# Nanobody design against ribosomal protein bS20

The target was small ribosomal subunit protein bS20 from Actinomycetota.

Target sequence: MPSCSTCVTFSWFRTITSKRSFKVPAPSKRDKQSARTHELNKPVRTRLRNISKNFYKAIESGDTERATQLRDDAQKAYDKAASKGIIHPNKASRKTSRLDKALAGTGSEA

Starting nanobody, numbered sequentially along the chain: QVQLQESGGGLVQPGGSLRLSCAASGDFFKLISVGWYRQAPGHQRELVAVKGAVRPDEYTESVKGRFTISRDNARKMVYLQMNSLKPEDTAVYYCNARRFRYNDGRPKWYDYWGQGTQVTVSS

The predicted pose of the binder on its target:
Amino acid sequence: MPSCSTCVTFSWFRTITSKRSFKVPAPSKRDKQSARTHELNKPVRTRLRNISKNFYKAIESGDTERATQLRDDAQKAYDKAASKGIIHPNKASRKTSRLDKALAGTGSEA
Amino acid sequence: QVQLQESGGGLVQPGGSLRLSCAASGDFFKLISVGWYRQAPGHQRELVAVKGAVRPDEYTESVKGRFTISRDNARKMVYLQMNSLKPEDTAVYYCNARRFRYNDGRPKWYDYWGQGTQVTVSS
């Protein structure tokens, strides 16, 4: 029986069906450290959001004396977070400026 | 809802005085700022005076020392005392108020406007 005329014909398909499964990336050392840093900073960012929220609620209710105190508290918290590298100093300045505009009654976007 | 109604406009001689009034209905206490704007024919509406949450009140330069904004929370009134009136003060004057709503984390400002009252300063 002559040798089967095998299959050199299959060599021209060799490159098409390399099925690389979608890599689910395993967490790298950097990814794990970034996740830990995010968890450590989360309480600070939550505090920043809550102080800002309470300020805007005071503005909404017309309690301007409380809003002024909360503005000062927020500035201190933003500045502390910026000094710790949790937020950029420019972000801290923009957030404080937004609060001051709200107190002046010149806030953006009606 | 807040509605604003101006009154007190009219014709006055140069050097004269007028007191504009703005009556508010609804939740006046929640209006974080109140103010007056004016629009002369062919011009854009411009700020005249604003009373916000903090002092001092703001005035456009051309009216400083002549105009005084005031607010009476008990009567739900905003006033503009206009002294030493000049022909260039001729305009329609609008009462404005601004309220803030928190909207679950996205701040929004709401503006309320009156219909306007004509002030004419001429000899």

Every structure and every effect on binding described here was computed with a structure prediction model, and none was measured.

## 1. Tyr102Glu

Tyr102Glu, in CDR3, greatly reduced predicted binding relative to the starting design, which remained the reference. The tyrosine had lain against target Lys53 and Tyr56, with its backbone hydrogen bonded to target Glu60. The mutant could not be placed on the target with confidence. Glutamate probably failed to replace the ring's broad packing surface, and it may also have been repelled by Glu60.

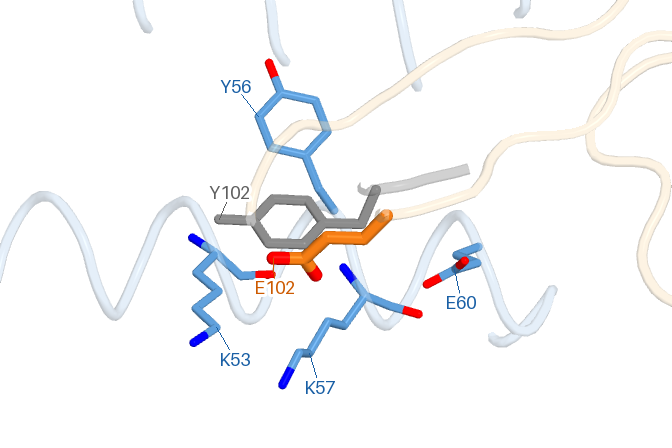
Tyr102Glu laid onto the earlier pose, with the old side chain gray, the new one orange, and target Lys53, Tyr56, Lys57 and Glu60 blue. Each close-up shows one of several predicted models, with close polar atoms joined by dashes; the text goes by what most predictions agree on, which may be fewer bonds.

## 2. Ile32Val/Gly52Tyr/Arg101Glu

With Ile32Val/Gly52Tyr/Arg101Glu, predicted binding was reduced, and the candidate was dropped. In the reference, Ile32 of CDR1 rested on target Ile59, Gly52 of CDR2 grazed target Leu103 and Ala104, and Arg101 of CDR3 formed a salt bridge with target Glu60. No reliable pose emerged for the mutant. A shorter hydrophobic side chain, a bulky ring in place of glycine and a charge reversal beside Glu60 could each have contributed, but their effects could not be separated.

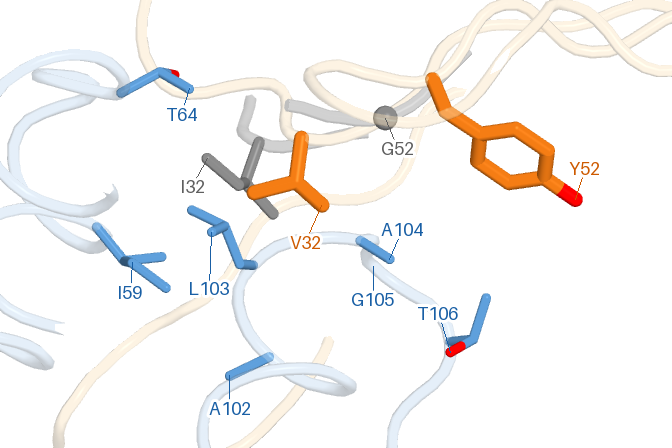
Ile32Val and Gly52Tyr near target Ile59, Thr64 and the stretch from Ala102 to Thr106.

## 3. Gly52Arg

Gly52Arg improved predicted binding and became the reference. Glycine, having no side chain, had only skimmed target Leu103 and Ala104. Arginine lay along target Ala104 and Thr106 and hydrogen bonded to the Ala104 backbone. A target helix ends here, and helix ends expose carbonyl oxygens that lack partners within the helix. A long, positively charged hydrogen bond donor plausibly suited that setting.

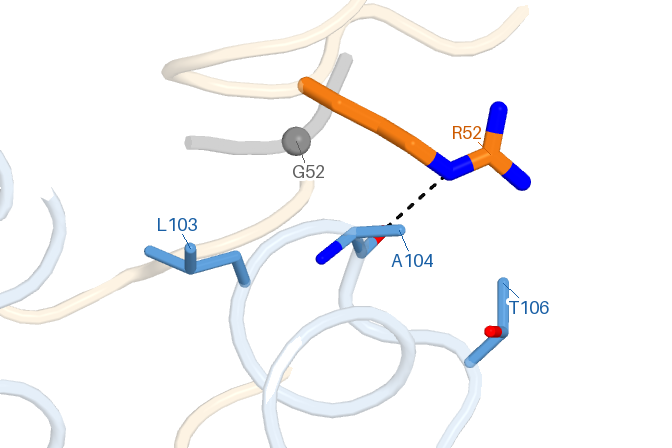
Gly52Arg with target Leu103, Ala104 and Thr106.

## 4. Ala53Ser

Predicted binding was essentially unchanged by Ala53Ser, so the reference kept its alanine. Both side chains sat against target Thr64 from this CDR2 position. Serine is only slightly larger than alanine, and its hydroxyl found no new partner in this model.

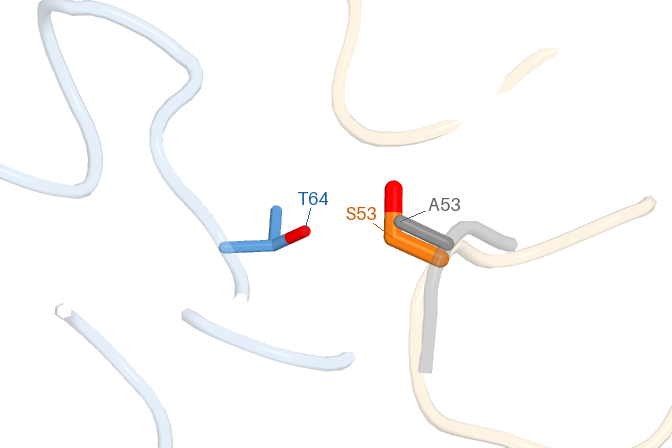
Ala53Ser beside target Thr64.

## 5. Arg55Tyr

Arg55Tyr left predicted binding about where it was and was not kept. The CDR2 arginine had leaned on target Ala104. Tyrosine held that contact, extended it to target Leu103 and hydrogen bonded to the backbone of target Asp100. Elsewhere, binder Ile32 lost its contact with target Ile59, which may have offset the local gains.

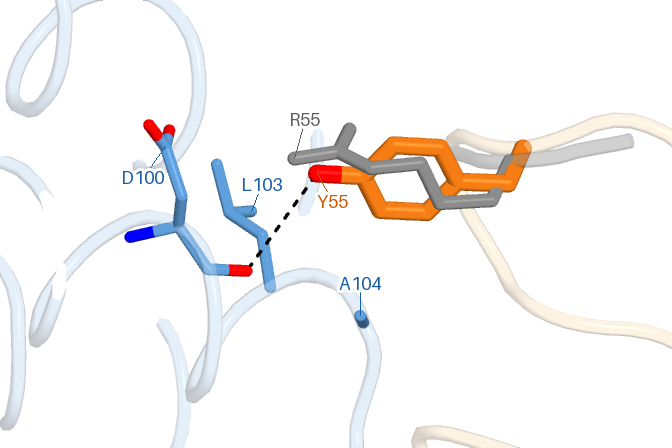
Arg55Tyr with target Asp100, Leu103 and Ala104.

## 6. Tyr102Lys

The Tyr102Lys candidate had reduced predicted binding and was set aside. In the reference, the ring lay against target Lys53, Tyr56 and Lys57, and the backbone bonded to target Glu60. Lysine retained only a faint contact with Glu60. Since both charges had now fared poorly here, the missing ring was a likelier common cause than the sign of the charge.

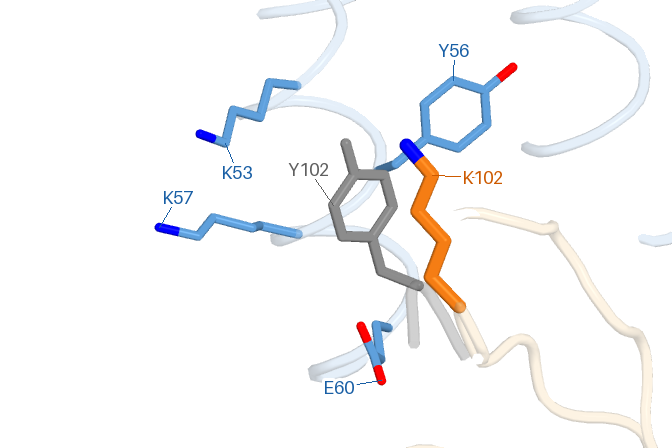
Tyr102Lys with target Lys53, Tyr56, Lys57 and Glu60.

## 7. Arg98His

Arg98His sharply reduced predicted binding, and the reference stood. From CDR3, the arginine had donated a hydrogen bond to the backbone of target Gly105, in the loop that follows the helix. With histidine, the model found no dependable arrangement of the complex. Histidine is shorter and mostly neutral, so it probably could not reach and hold that backbone.

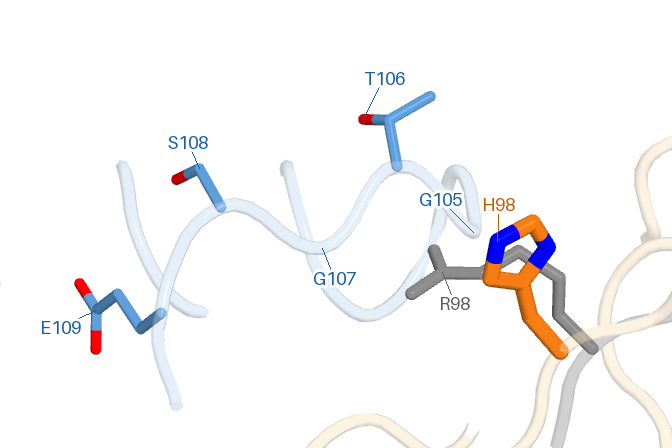
Arg98His beside the target loop from Gly105 to Glu109.

## 8. Arg52Tyr/Val54Ile/Phe100Tyr

Combining Arg52Tyr/Val54Ile/Phe100Tyr reduced predicted binding, and none of the mutations was carried forward. Binder Tyr52 still met target Ala104 but lacked the arginine's backbone hydrogen bond and its contact with target Thr106. Binder Ile54 rested on target Leu103, as valine had. In CDR3, Tyr100 kept the phenylalanine's contacts with target Tyr56 and Ile59 while exchanging Glu60 for Ala102. Losing the Arg52 interactions was a plausible cost, although the added hydroxyl at binder position 100 could also have mattered.

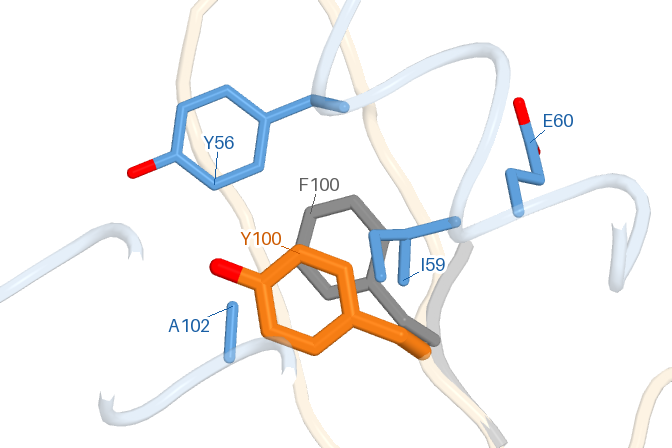
Phe100Tyr with target Tyr56, Ile59, Glu60 and Ala102.

## 9. Phe29Leu

Phe29Leu made no appreciable difference to predicted binding and was not adopted. The CDR1 phenylalanine had only brushed target Ser61 and Gly62, and leucine just reached Gly62. At the rim of the interface, the ring apparently had little to contribute.

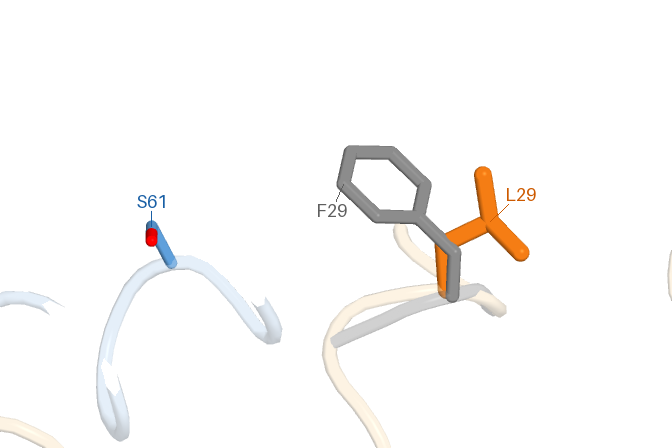
Phe29Leu near target Ser61.

## 10. Arg98Gln

When Arg98Gln was introduced, predicted binding was reduced, so the arginine stayed. Its hydrogen bond to the backbone of target Gly105 gave way to glancing contacts with Gly105 and Thr106. Glutamine can donate hydrogen bonds, but it is shorter and uncharged. Together with the histidine result, this suggested that the position needed arginine's reach, its charge or both.

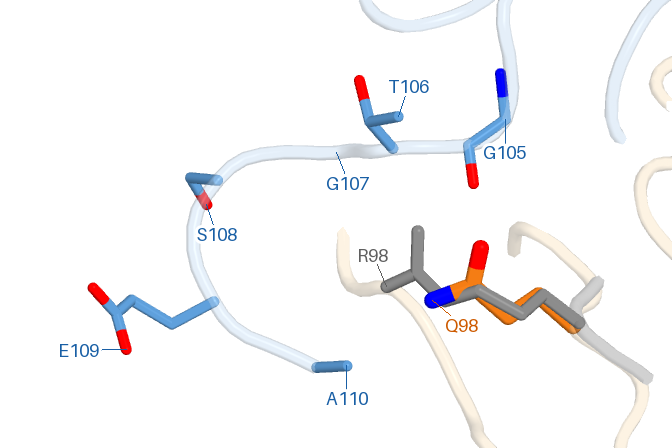
Arg98Gln beside the target loop from Gly105 to Ala110.

## 11. Phe100Ser

A large reduction in predicted binding followed Phe100Ser, and the candidate was discarded. Phenylalanine had covered target Tyr56, Ile59 and Glu60 along one helix, whereas the serine mutant had no trustworthy pose. A small polar side chain presumably left the hydrophobic surface of Tyr56 and Ile59 without a partner.

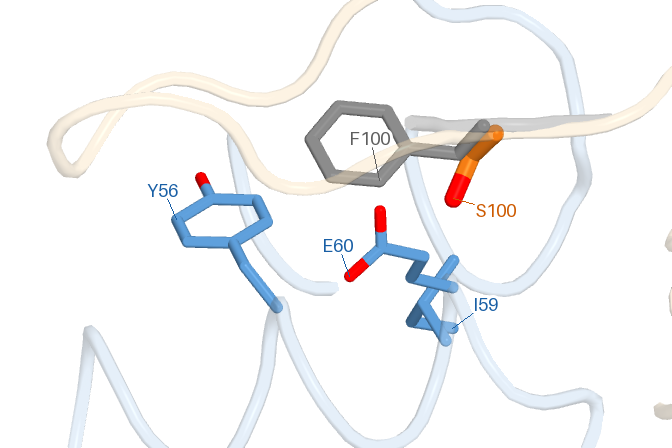
Phe100Ser laid onto the earlier pose, with target Tyr56, Ile59 and Glu60.

## 12. Lys30Asn

Lys30Asn reduced predicted binding markedly and was not kept. The CDR1 lysine had lain against target Ser61, while asparagine made only light contact with target Glu60, Ser61 and Gly62. Binder Ile32 gained a contact with target Gly105, but binder Arg99 lost its hydrogen bond to the Glu60 backbone. The long lysine may have steadied the neighboring loops at this helix end, although the contact changes were modest for so large an effect.

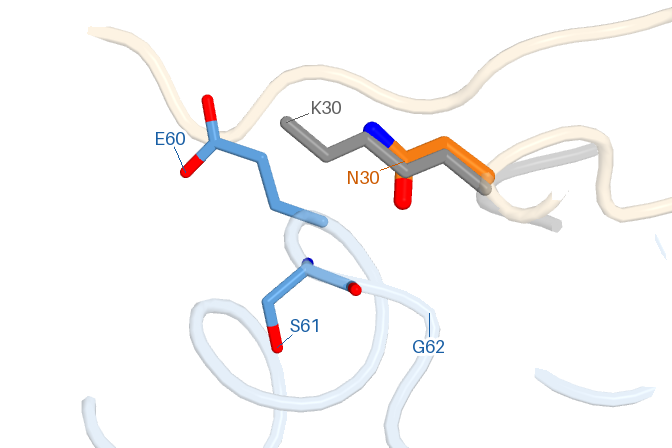
Lys30Asn with target Glu60, Ser61 and Gly62.

## 13. Phe100Leu

Predicted binding was improved by Phe100Leu, and this candidate replaced the reference. Leucine kept the contacts with target Tyr56 and Ile59 and gave up the one with Glu60. Nearby, binder Val54 gained contact with target Thr64, and binder Arg55 reached target Leu103 while coming close to the like charge of target Arg71. Binder Ile32 parted from target Ile59, and binder Ala53 loosened from Thr64.

These mixed changes did not clearly explain the gain. Leucine may have fitted the hydrophobic patch more comfortably than a flat ring, allowing the loops to settle differently.

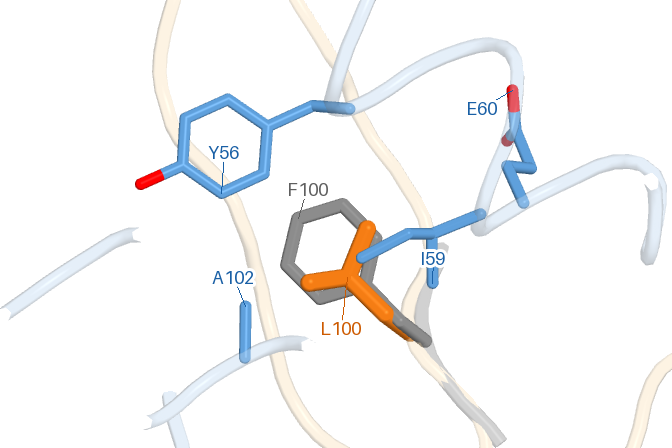
Phe100Leu with target Tyr56, Ile59, Glu60 and Ala102.

## 14. Leu100Lys

Leu100Lys left predicted binding severely reduced, and leucine was retained. The contacts with target Tyr56 and Ile59 had been well defined, but the lysine mutant could not be positioned reliably. Despite the nearby target Glu60, placing a charge against this hydrophobic patch was probably costly, because it would have had to shed water.

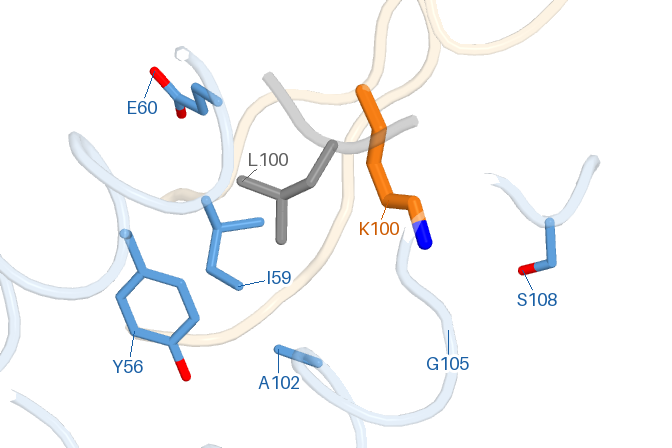
Leu100Lys with target Tyr56, Ile59, Glu60, Ala102, Gly105 and Ser108.

## 15. Lys108Ser

After Lys108Ser, predicted binding was much the same, and the reference did not change. The CDR3 lysine had touched Ala110, the target's last residue, while serine made no lasting contact. That interaction with a probably flexible chain end appeared dispensable.

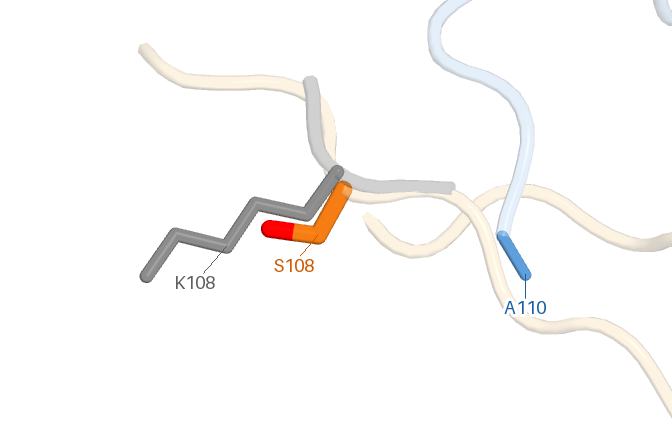
Lys108Ser near target Ala110.

## 16. Phe29Ser

Phe29Ser had no clear effect on predicted binding and was not adopted at this stage. Phenylalanine sat against target Gly62 in the reference, and serine only grazed it. As with the earlier leucine, removing the ring cost little, which suggested that this position did not need a large or hydrophobic side chain.

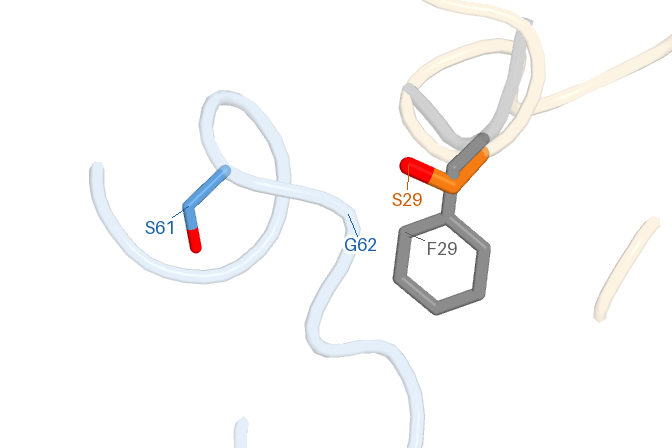
Phe29Ser with target Ser61 and Gly62.

## 17. Tyr102Phe

With Tyr102Phe, predicted binding held steady, and the reference kept tyrosine. Phenylalanine preserved the contacts with target Lys53 and Tyr56 and the backbone hydrogen bond to target Glu60, losing only the contact with target Lys57. Set beside the glutamate and lysine results, this pointed to the aromatic ring as the important feature and the hydroxyl as optional.

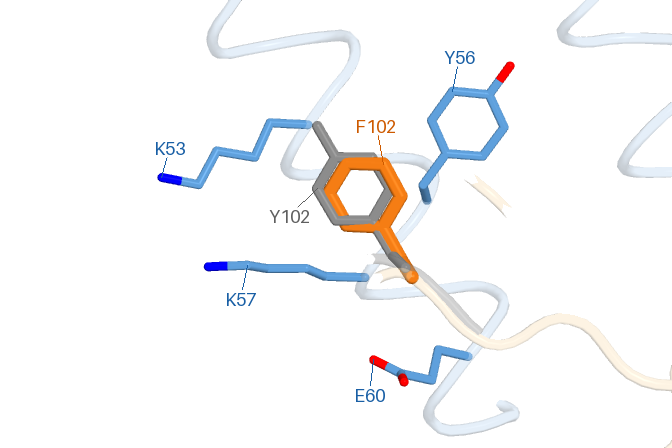
Tyr102Phe with target Lys53, Tyr56, Lys57 and Glu60.

## 18. Phe29Ser/Ser33Val/Ala53Ser

Phe29Ser/Ser33Val/Ala53Ser improved predicted binding, and all three mutations entered the reference. Binder Ser29 only skimmed target Ser61 and Gly62. In CDR1, Val33 settled against target Gly105, where serine had made no stable contact. Binder Ser53 sat more firmly on target Thr64 than alanine had and hydrogen bonded to the backbone of target Leu103.

Elsewhere, binder Ile32 reached target Thr64, and binder Arg52 gained a backbone hydrogen bond to target Gly105 and contact with Thr106. Binder Val54 left Thr64, while binder Arg55 moved away from target Arg71 and lost a salt bridge with target Asp100.

Phe29Ser and Ala53Ser had each been neutral alone, the latter in an earlier reference. Val33 was therefore a plausible contributor, since a glycine leaves backbone exposed for a small hydrophobic side chain to cover. It was never tested alone, however, and the mutations may have worked together.

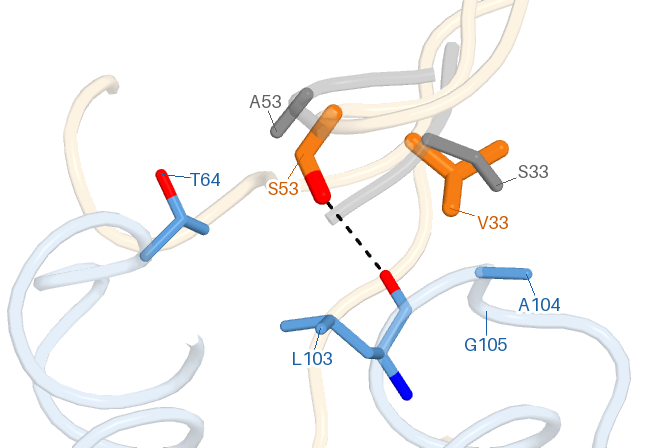
Ala53Ser and Ser33Val with target Thr64, Leu103, Ala104 and Gly105.

## 19. Leu100Tyr

Leu100Tyr strongly reduced predicted binding and was rejected. Tyrosine kept the contacts with target Tyr56 and Ile59 and added Glu60, but the nanobody shifted on the target. Binder Arg52 lost its hydrogen bond to target Gly105 and its contact with Thr106, and binder Tyr102 came away from target Lys53. Phenylalanine had been tolerated in earlier references, so the hydroxyl's added length and polarity may have been more than the site could accommodate.

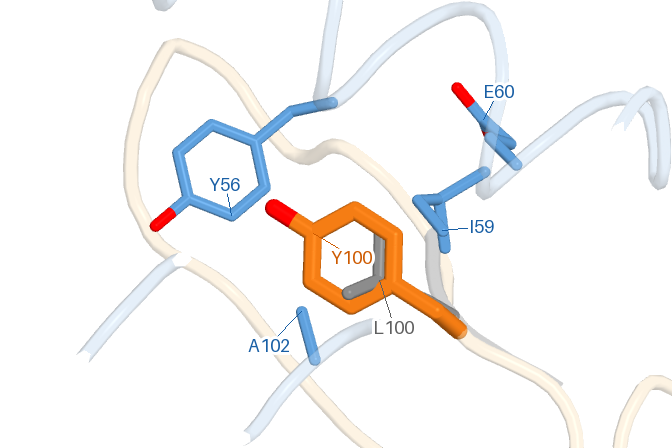
Leu100Tyr with target Tyr56, Ile59, Glu60 and Ala102.

## The resulting design

The best design was candidate 18, which carried Phe29Ser/Ser33Val/Gly52Arg/Ala53Ser/Phe100Leu relative to the start. Its predicted binding was greatly improved over the starting nanobody, and its interface was modelled with confidence.

Final sequence: QVQLQESGGGLVQPGGSLRLSCAASGDFSKLIVVGWYRQAPGHQRELVAVKRSVRPDEYTESVKGRFTISRDNARKMVYLQMNSLKPEDTAVYYCNARRLRYNDGRPKWYDYWGQGTQVTVSS

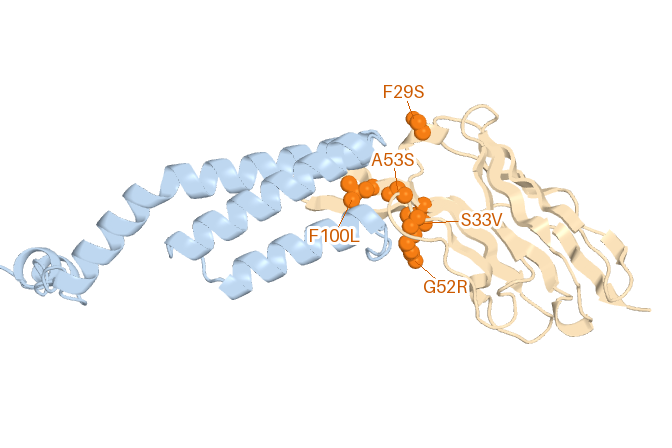
The whole final complex, with the target pale blue, the binder pale orange and the side chains that differ from the start as orange spheres.

## What the predictions favored on this target

Along the target helix bearing Tyr56 and Ile59, the predictions favored nonpolar packing. Binder position 100 did best with leucine and tolerated phenylalanine, while serine, lysine and tyrosine were strongly disfavored. Binder position 102 called for an aromatic ring, tyrosine or phenylalanine, against target Lys53 and Tyr56, and neither glutamate nor lysine could replace it. At the end of that helix, binder Lys30 beside target Ser61 was much preferred to asparagine.

Around target Leu103 to Gly107, the predictions favored hydrogen bond donors able to reach exposed backbone. Arginine served best at binder positions 52 and 98. Histidine and glutamine fell short at 98, and tyrosine at 52 appeared only in combinations with reduced predicted binding. Binder Val33 and Ser53 complemented this region, though the evidence for them came from a combined change. Binder Trp109 also lay across the target's terminal loop, but its importance was not tested.

Binder positions 29, 55 and 108 accepted the substitutions tried with little predicted effect. The changes to avoid were those that put charge or polarity on the hydrophobic patch, removed the ring at binder position 102, or shortened the side chains reaching the target's helix ends.